Engineer: The surface in question is a patch of helices and adjoining loops on a DUF2590 family protein from Desulfobacterales, covered by a nanobody.

The target sequence is: MAMYLDLLIEDDDLVLDAGGNPVTITDRDVIAQDLVHMIREEGFLPPLVGNRNRGLVDRTKMMITLAVDNDVRIVPGSAAIDEVKPGEFYLRAETMDFGPIGFSLEV

The starting nanobody is: QVQLVESGGGLVQAGGSLRLSCAASGITVSINSMAWYRQDPGKQRALVARISLMGITEYDDSVKGRFTISRDNAKNTVHLQMNSLKPEDTAVYYCNAFRYGPNPQYWGQGTQVTVSS

Folding the sequences together gives this model.
Amino acid sequence: MAMYLDLLIEDDDLVLDAGGNPVTITDRDVIAQDLVHMIREEGFLPPLVGNRNRGLVDRTKMMITLAVDNDVRIVPGSAAIDEVKPGEFYLRAETMDFGPIGFSLEV
Amino acid sequence: QVQLVESGGGLVQAGGSLRLSCAASGITVSINSMAWYRQDPGKQRALVARISLMGITEYDDSVKGRFTISRDNAKNTVHLQMNSLKPEDTAVYYCNAFRYGPNPQYWGQGTQVTVSS
Repeated sequence: MAMYLDLLIEDDDLVLDAGGNPVTITDRDVIAQDLVHMIREEGFLPPLVGNRNRGLVDRTKMMITLAVDNDVRIVPGSAAIDEVKPGEFYLRAETMDFGPIGFSLEV
Repeated sequence: QVQLVESGGGLVQAGGSLRLSCAASGITVSINSMAWYRQDPGKQRALVARISLMGITEYDDSVKGRFTISRDNAKNTVHLQMNSLKPEDTAVYYCNAFRYGPNPQYWGQGTQVTVSS
């Protein structure tokens, strides 16, 4: 039984299956979708993506990890952001109940 | 324990100004989405202003240009500067801390703002 259940959202729209029914997501995928939404809505991405100011990028990374660590579904202190190549970032964290999650930080 | 404590409400004449303050303890305003809501008698609370973690602000259309939300991370406070007040702004104003998902929301006890004509 899934602890978290939600609808899959892409480009601000519901994703539908072949029968016209909303697609659902569960558990880790719900947590990841929520975190991606939070990161976008809180305004973290513009200062992070494509920015040449190392101080601003580093502070923004720290603010994102603190925000993620404060989600009740995330193990405190487990959030980290890797810069996989210049301007390209990946967030990883441990969920309290469903193991690790990760996703790219993209506009 | 989390507390949000509003202050700065009161009685003011139309056209006047008030500055509401929200002092937070038990949470850090720099890592929460912060907002002001207001409630008329018999109605649901309605968003007045919101400020994101990165300082992006959003206002109800009825208050744009007159109200300004701001955050002081060093003092762990949020403010609502209310200018050009109208009788229609009379309400109880609440400070809110919000995060996405099943994360707890927190509310203050509210502060009364009364604008006389």

Analyst: The binder's CDR1 lies against target L66 and N70, its CDR2 against target E42 to F44, and its CDR3 reaches from target H37 to R73. Numbering is sequential along each chain, with no antibody scheme. All structures and outcomes here are computed predictions, untested by experiment. Mutations are always in the binder, and each design is compared with the best so far, the reference.

Engineer: Take N32Y in CDR1, where the asparagine has no stable contact with the target. Is predicted binding worse than at the start?

Analyst: No, it is better, and this becomes the reference. The tyrosine makes no stable contact either, so the contacts leave the gain unexplained.

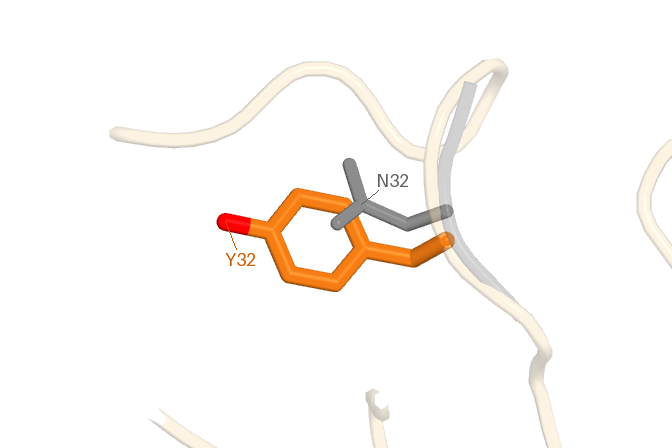
Close-up of N32Y, with the old side chain gray and the new one orange; target residues, blue in these views, are too distant to be drawn here. Throughout, dashed lines are the polar contacts of just the one model drawn; the text counts only contacts that most of the models share.

Engineer: In CDR2, S52 hydrogen-bonds to the backbone of target E42, while L53 bonds to E42 through its own backbone and rests against target F44. Does S52R/L53I push predicted affinity up or down?

Analyst: Up, and both mutations are carried forward. R52 forms salt bridges with target E41 and E42, and I53 keeps the leucine's contacts. Binder I31 gains target A67, while binder M54 loses target P47. A positive charge plausibly suits this acidic spot, though neither mutation is tested alone.

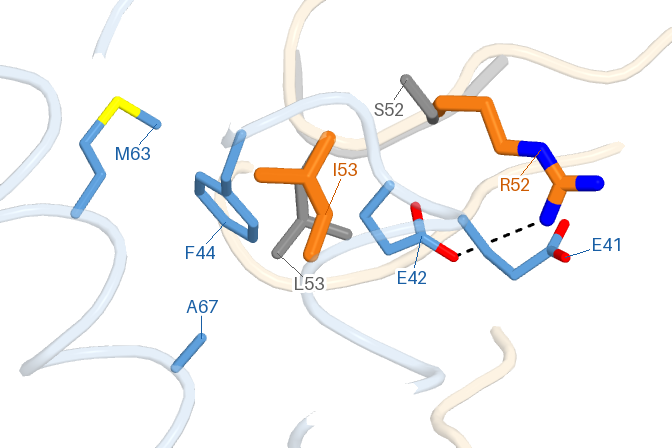
S52R/L53I with target E41, E42 and F44.

Engineer: S33 only grazes target E42. Y100, in CDR3, lies against target D34, H37 and M38 and hydrogen-bonds to H37. Would S33N/Y100H be worth keeping for predicted binding?

Analyst: No, it declines sharply. N33 bonds to target E42 and H100 contacts target M38 and E41, but binder M54 loses its backbone bond to E42 and binder R52 its packing there. Disturbing CDR2's hold may outweigh the new bond.

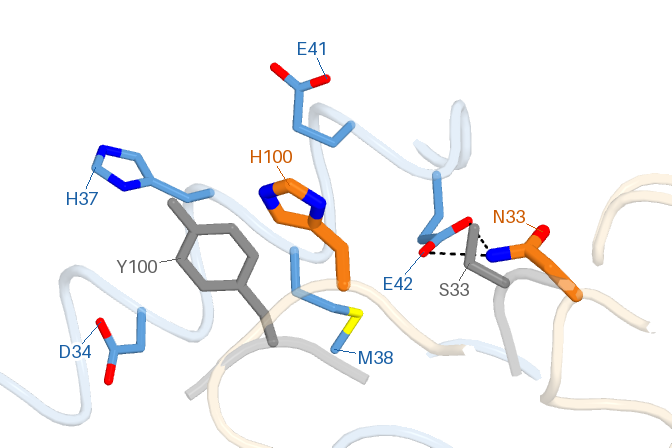
S33N/Y100H with target H37, M38, E41 and E42.

Engineer: Y100S/N103E replaces that tyrosine and an asparagine that hydrogen-bonds to target D71 and the backbone of target V72. Is it predicted to bind worse than the reference?

Analyst: Yes, far worse. S100 reaches only target M38, and E103 has no lasting contact. Serine probably covers too little of the helix, and target D71 may repel the glutamate.

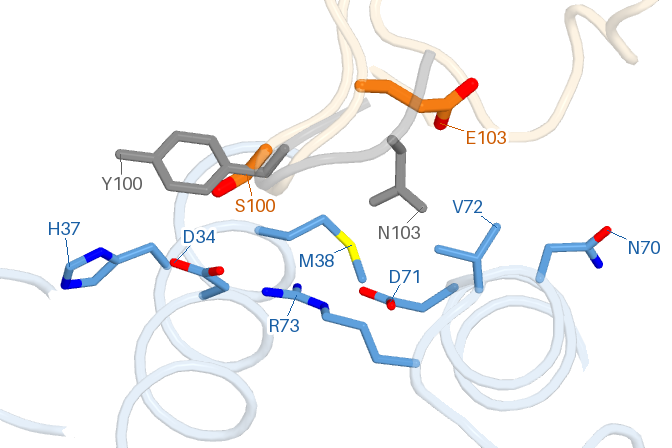
Y100S/N103E with target H37, M38, D71 and V72.

Engineer: I53 sits against target E42 and F44. Which way does I53N move modelled affinity?

Analyst: Steeply down, with no reliable placement of the binder. Asparagine has the same backbone to offer target E42, so the likely problem is a polar side chain where nonpolar packing against F44 is needed.

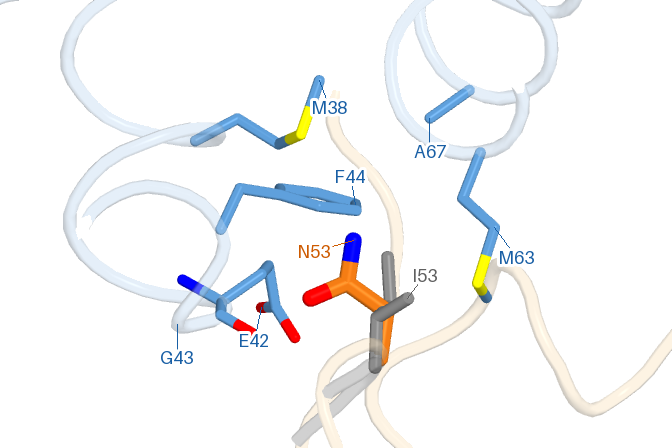
I53N overlaid on the reference pose, with target E42, G43 and F44.

Engineer: S33V/Y100M changes the serine near target E42 and the tyrosine on target D34, H37 and M38. Does predicted binding justify adopting it?

Analyst: No, it falls a long way. V33 still only brushes target E42. M100 retains target H37 and M38, without the hydrogen bond or the D34 contact. Methionine may be a poor substitute for a polar ring, though the valine could also contribute.

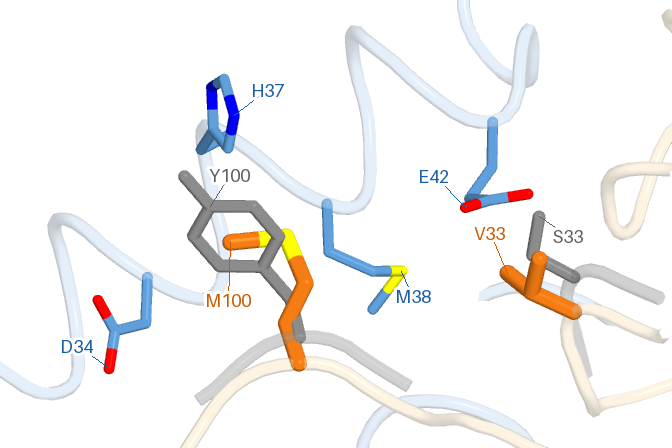
S33V/Y100M with target D34, H37, M38 and E42.

Engineer: And S33G alone, at that marginal contact with target E42? Is computed binding worse?

Analyst: Yes, it is worse. G33 loses touch with the target, although binder R99 gains packing on target A67. So little contact is lost that I suspect glycine also loosens the loop.

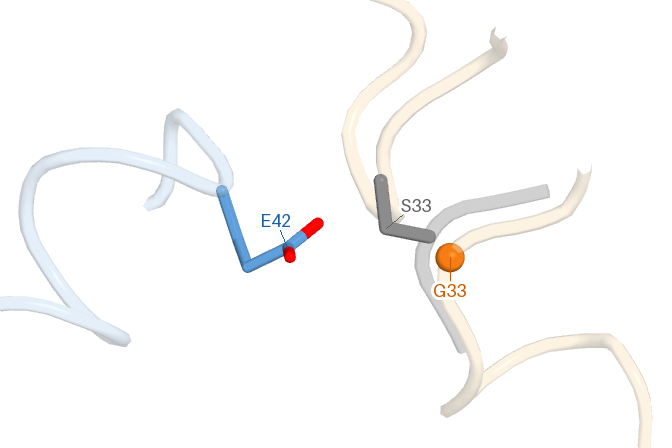
S33G with target E42.

Engineer: R52N/Y100I swaps the arginine paired with target E41 and E42, and the tyrosine against target H37 and M38. How do you read its effect on predicted affinity?

Analyst: It drops heavily, and the binder finds no dependable pose. Asparagine cannot form salt bridges and isoleucine's side chain cannot hydrogen-bond, so either could be responsible.

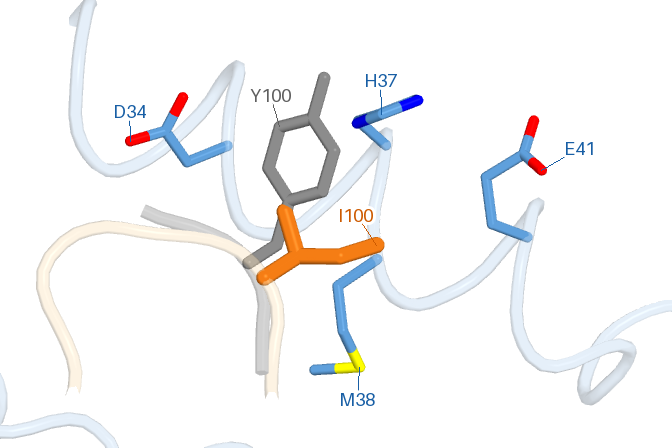
The Y100I site with target D34, H37, M38 and E41.

Engineer: Y100N/P102F changes the same tyrosine and a CDR3 proline resting on target R73. Is it worth keeping for modelled binding?

Analyst: No, that declines. N100 leaves target D34, H37 and M38 and bonds to target D71, while F102 covers target V72 and R73. The new contacts apparently fail to make up for leaving the helix.

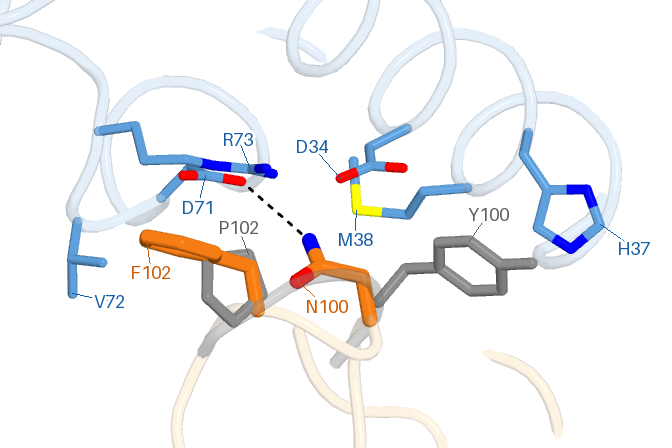
Y100N/P102F with target H37, M38, D71 and R73.

Engineer: I53N/P104I involves the isoleucine on target F44 and a proline that just skims target V72. Is the binding prediction worse than the reference's?

Analyst: Yes, much worse, with no trustworthy pose. I53N does that by itself, so this says little about P104I.

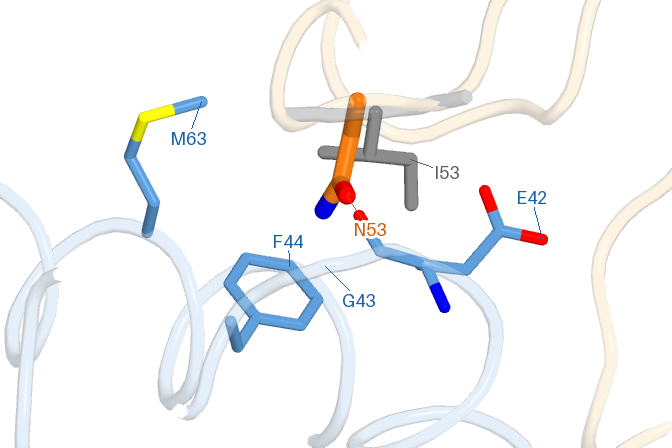
The I53N site overlaid on the reference pose, with target E42, F44 and M63.

Engineer: I31, in CDR1, nestles against target L66, A67 and N70. Does I31F/P104L, which also replaces the proline near target V72, raise or lower expected affinity?

Analyst: Neither, it seems, so the reference stays. F31 keeps the same partners, and L104 has no stable contact. Binder I53 gains target M38 and binder R99 gains a bond to target N70, but binder N103 lets go of target D71 and V72. Gains and losses may cancel.

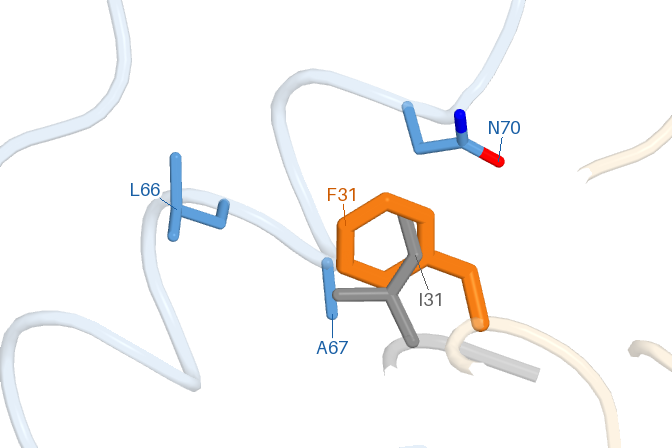
The I31F site with target L66, A67 and N70.

Engineer: I56, in CDR2, hardly reaches target G43, and P104 hardly reaches target V72. Would I56L/P104V be worth adopting for predicted binding?

Analyst: No, it is far weaker, and the binder's position becomes uncertain. Such faint contacts don't explain that. An effect on loop shape is possible.

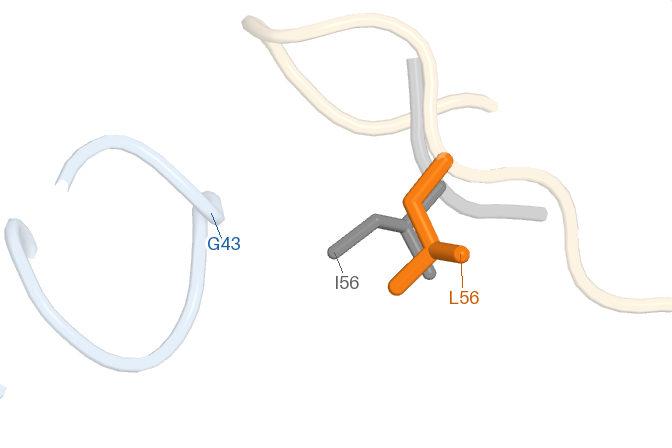
The I56L site with target G43.

Engineer: In CDR3, R99 bonds to the backbone of target A67 and N70, and Y100 lies along target D34, H37 and M38. Is R99K/Y100H predicted to bind worse?

Analyst: No, better, and it becomes the reference. K99 keeps the bond to target A67 and the packing on N70. H100 sits against target M38, E41 and E42 and hydrogen-bonds to E42, while binder I31 loses A67. A compact polar ring may suit those glutamates. Yet Y100H fares badly alongside S33N, so its partner seems to matter, and the credit belongs to the pair.

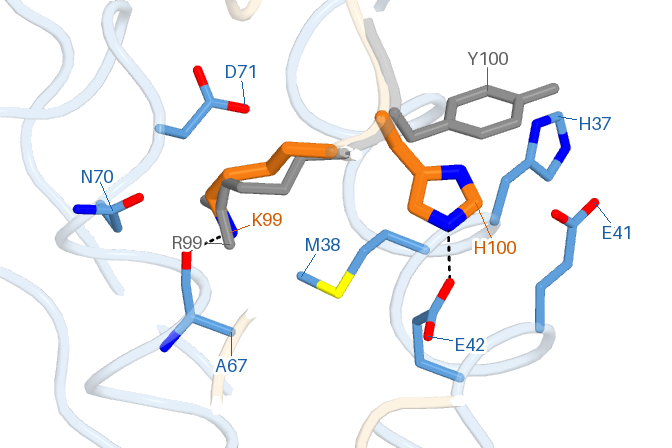
R99K/Y100H with target M38, E41, E42, A67 and N70.

Engineer: In this reference, Y32 hydrogen-bonds to target N70, and H100 to target E42. Does Y32H/H100W send predicted affinity up or down?

Analyst: Far down. H32 scarcely reaches target N70. W100 spreads over target D34, H37, M38 and E41 and bonds to the D34 backbone, but leaves E42. Binder S33 also loses the bond it makes to E42 in the reference. Broader coverage apparently cannot replace these polar contacts.

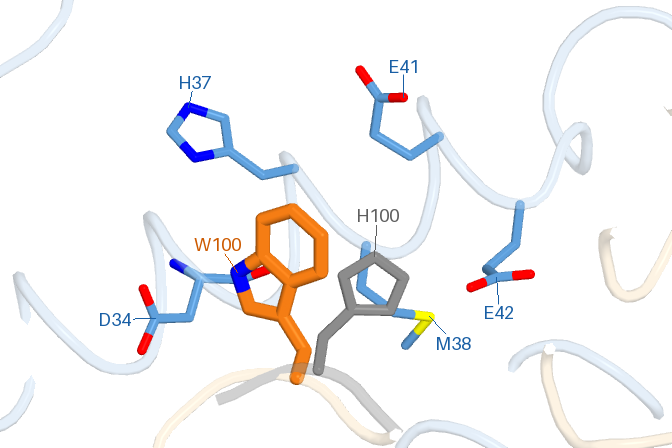
The H100W site with target D34, H37, M38, E41 and E42.

Engineer: S30Y/H100W alters a CDR1 serine at the edge of target M63, plus the histidine bonded to target E42. Is that one to keep for computed binding?

Analyst: No, it declines. Y30 settles against target M63, and W100 against target H37, M38 and E41. Both tryptophan designs give up position 100's bond to E42, a plausible shared cost, though neither isolates it.

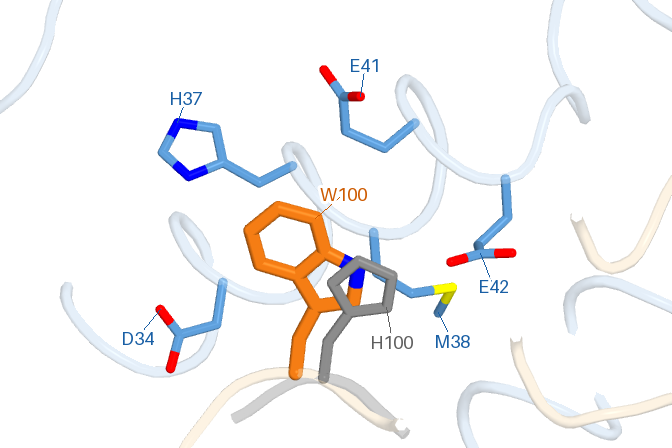
The H100W site with target H37, M38, E41 and E42.

Engineer: I53K changes the isoleucine beside target E42 and F44. Is modelled binding worse?

Analyst: Yes, by a wide margin, and no convincing pose emerges. Despite the nearby glutamate, lysine fares like asparagine, which suggests this position needs a nonpolar side chain.

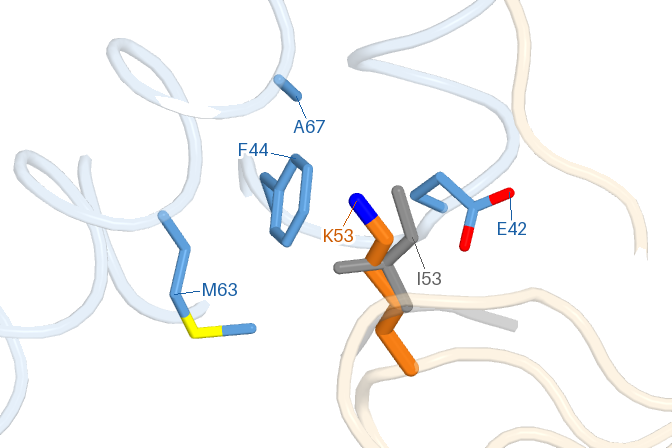
I53K with target E42, F44, M63 and A67.

Engineer: M54, in CDR2, shares a backbone-to-backbone bond with target E42 and here touches target E42, G43, F44, P47 and M63. What does M54T do to predicted affinity?

Analyst: It lowers it greatly. T54 still bonds to the backbone of target E42 and touches G43 and F44, but misses P47 and M63, and binder S33 loses its E42 bond. Threonine is probably too short to fill this nonpolar patch.

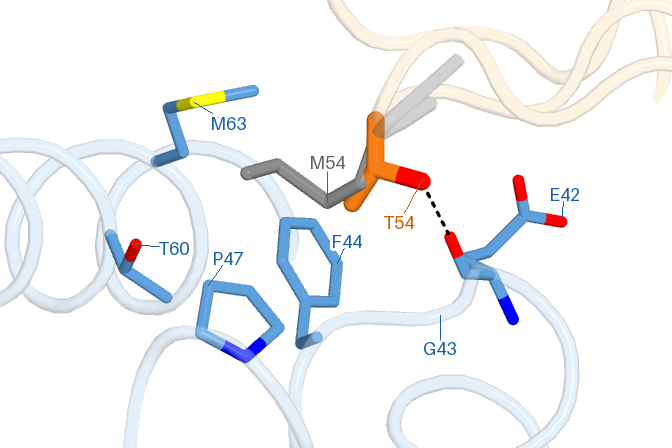
M54T with target E42, F44, P47 and M63.

Engineer: R52 now has its salt bridge with target E42, and N103 bonds to target D71 and V72. Would R52K/N103Y be worth keeping for predicted binding?

Analyst: No, it falls markedly. Y103 preserves the asparagine's contacts, and binder K99 gains bonds to target N70. K52 touches target E41 and E42 and bonds to the E41 backbone, but forms no salt bridge. That loss is the likelier cause, though the tyrosine isn't cleared.

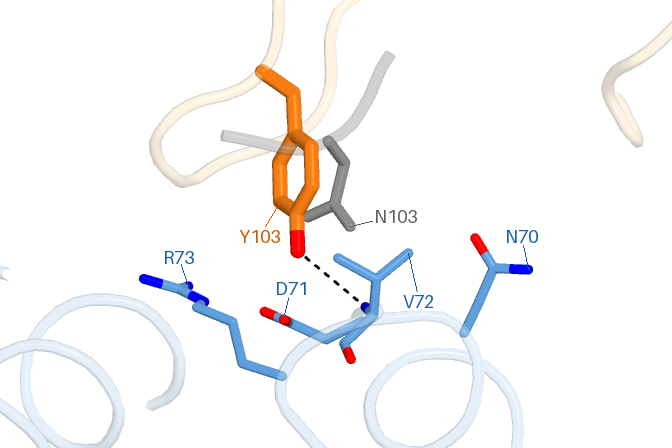
The N103Y site with target N70, D71, V72 and R73.

Engineer: Which design comes out best overall?

Analyst: The one carrying N32Y/S52R/L53I/R99K/Y100H. It is predicted to bind far better than the start, with a confidently modelled interface.

Its sequence is: QVQLVESGGGLVQAGGSLRLSCAASGITVSIYSMAWYRQDPGKQRALVARIRIMGITEYDDSVKGRFTISRDNAKNTVHLQMNSLKPEDTAVYYCNAFKHGPNPQYWGQGTQVTVSS

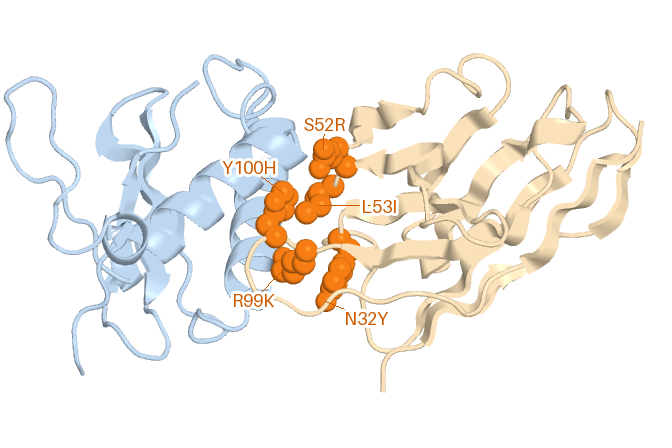
The whole final complex, with the target pale blue, the binder pale orange and the side chains that differ from the start as orange spheres.

Engineer: So what does this target want from a binder?

Analyst: The predictions favor an interface centered on target E42, held by a salt bridge from binder R52, hydrogen bonds from binder S33 and H100, and the backbone of binder 53 and 54. Beside it, they favor a branched nonpolar side chain at binder 53 against target F44, and a long one, methionine, at 54 reaching target P47 and M63.

Around target A67 and N70, they favor binder Y32 as a hydrogen-bonding partner, a nonpolar residue at 31, and lysine at 99, paired with histidine at 100. Binder P102 and N103 cover the target loop from D71 to R73.

The clearest things to avoid, from single mutations, are asparagine or lysine at binder 53, threonine at 54 and glycine at 33. Paired mutations also argue, less firmly, against giving up R52, putting an acid at 103, or placing a small, aliphatic or very bulky side chain at 100.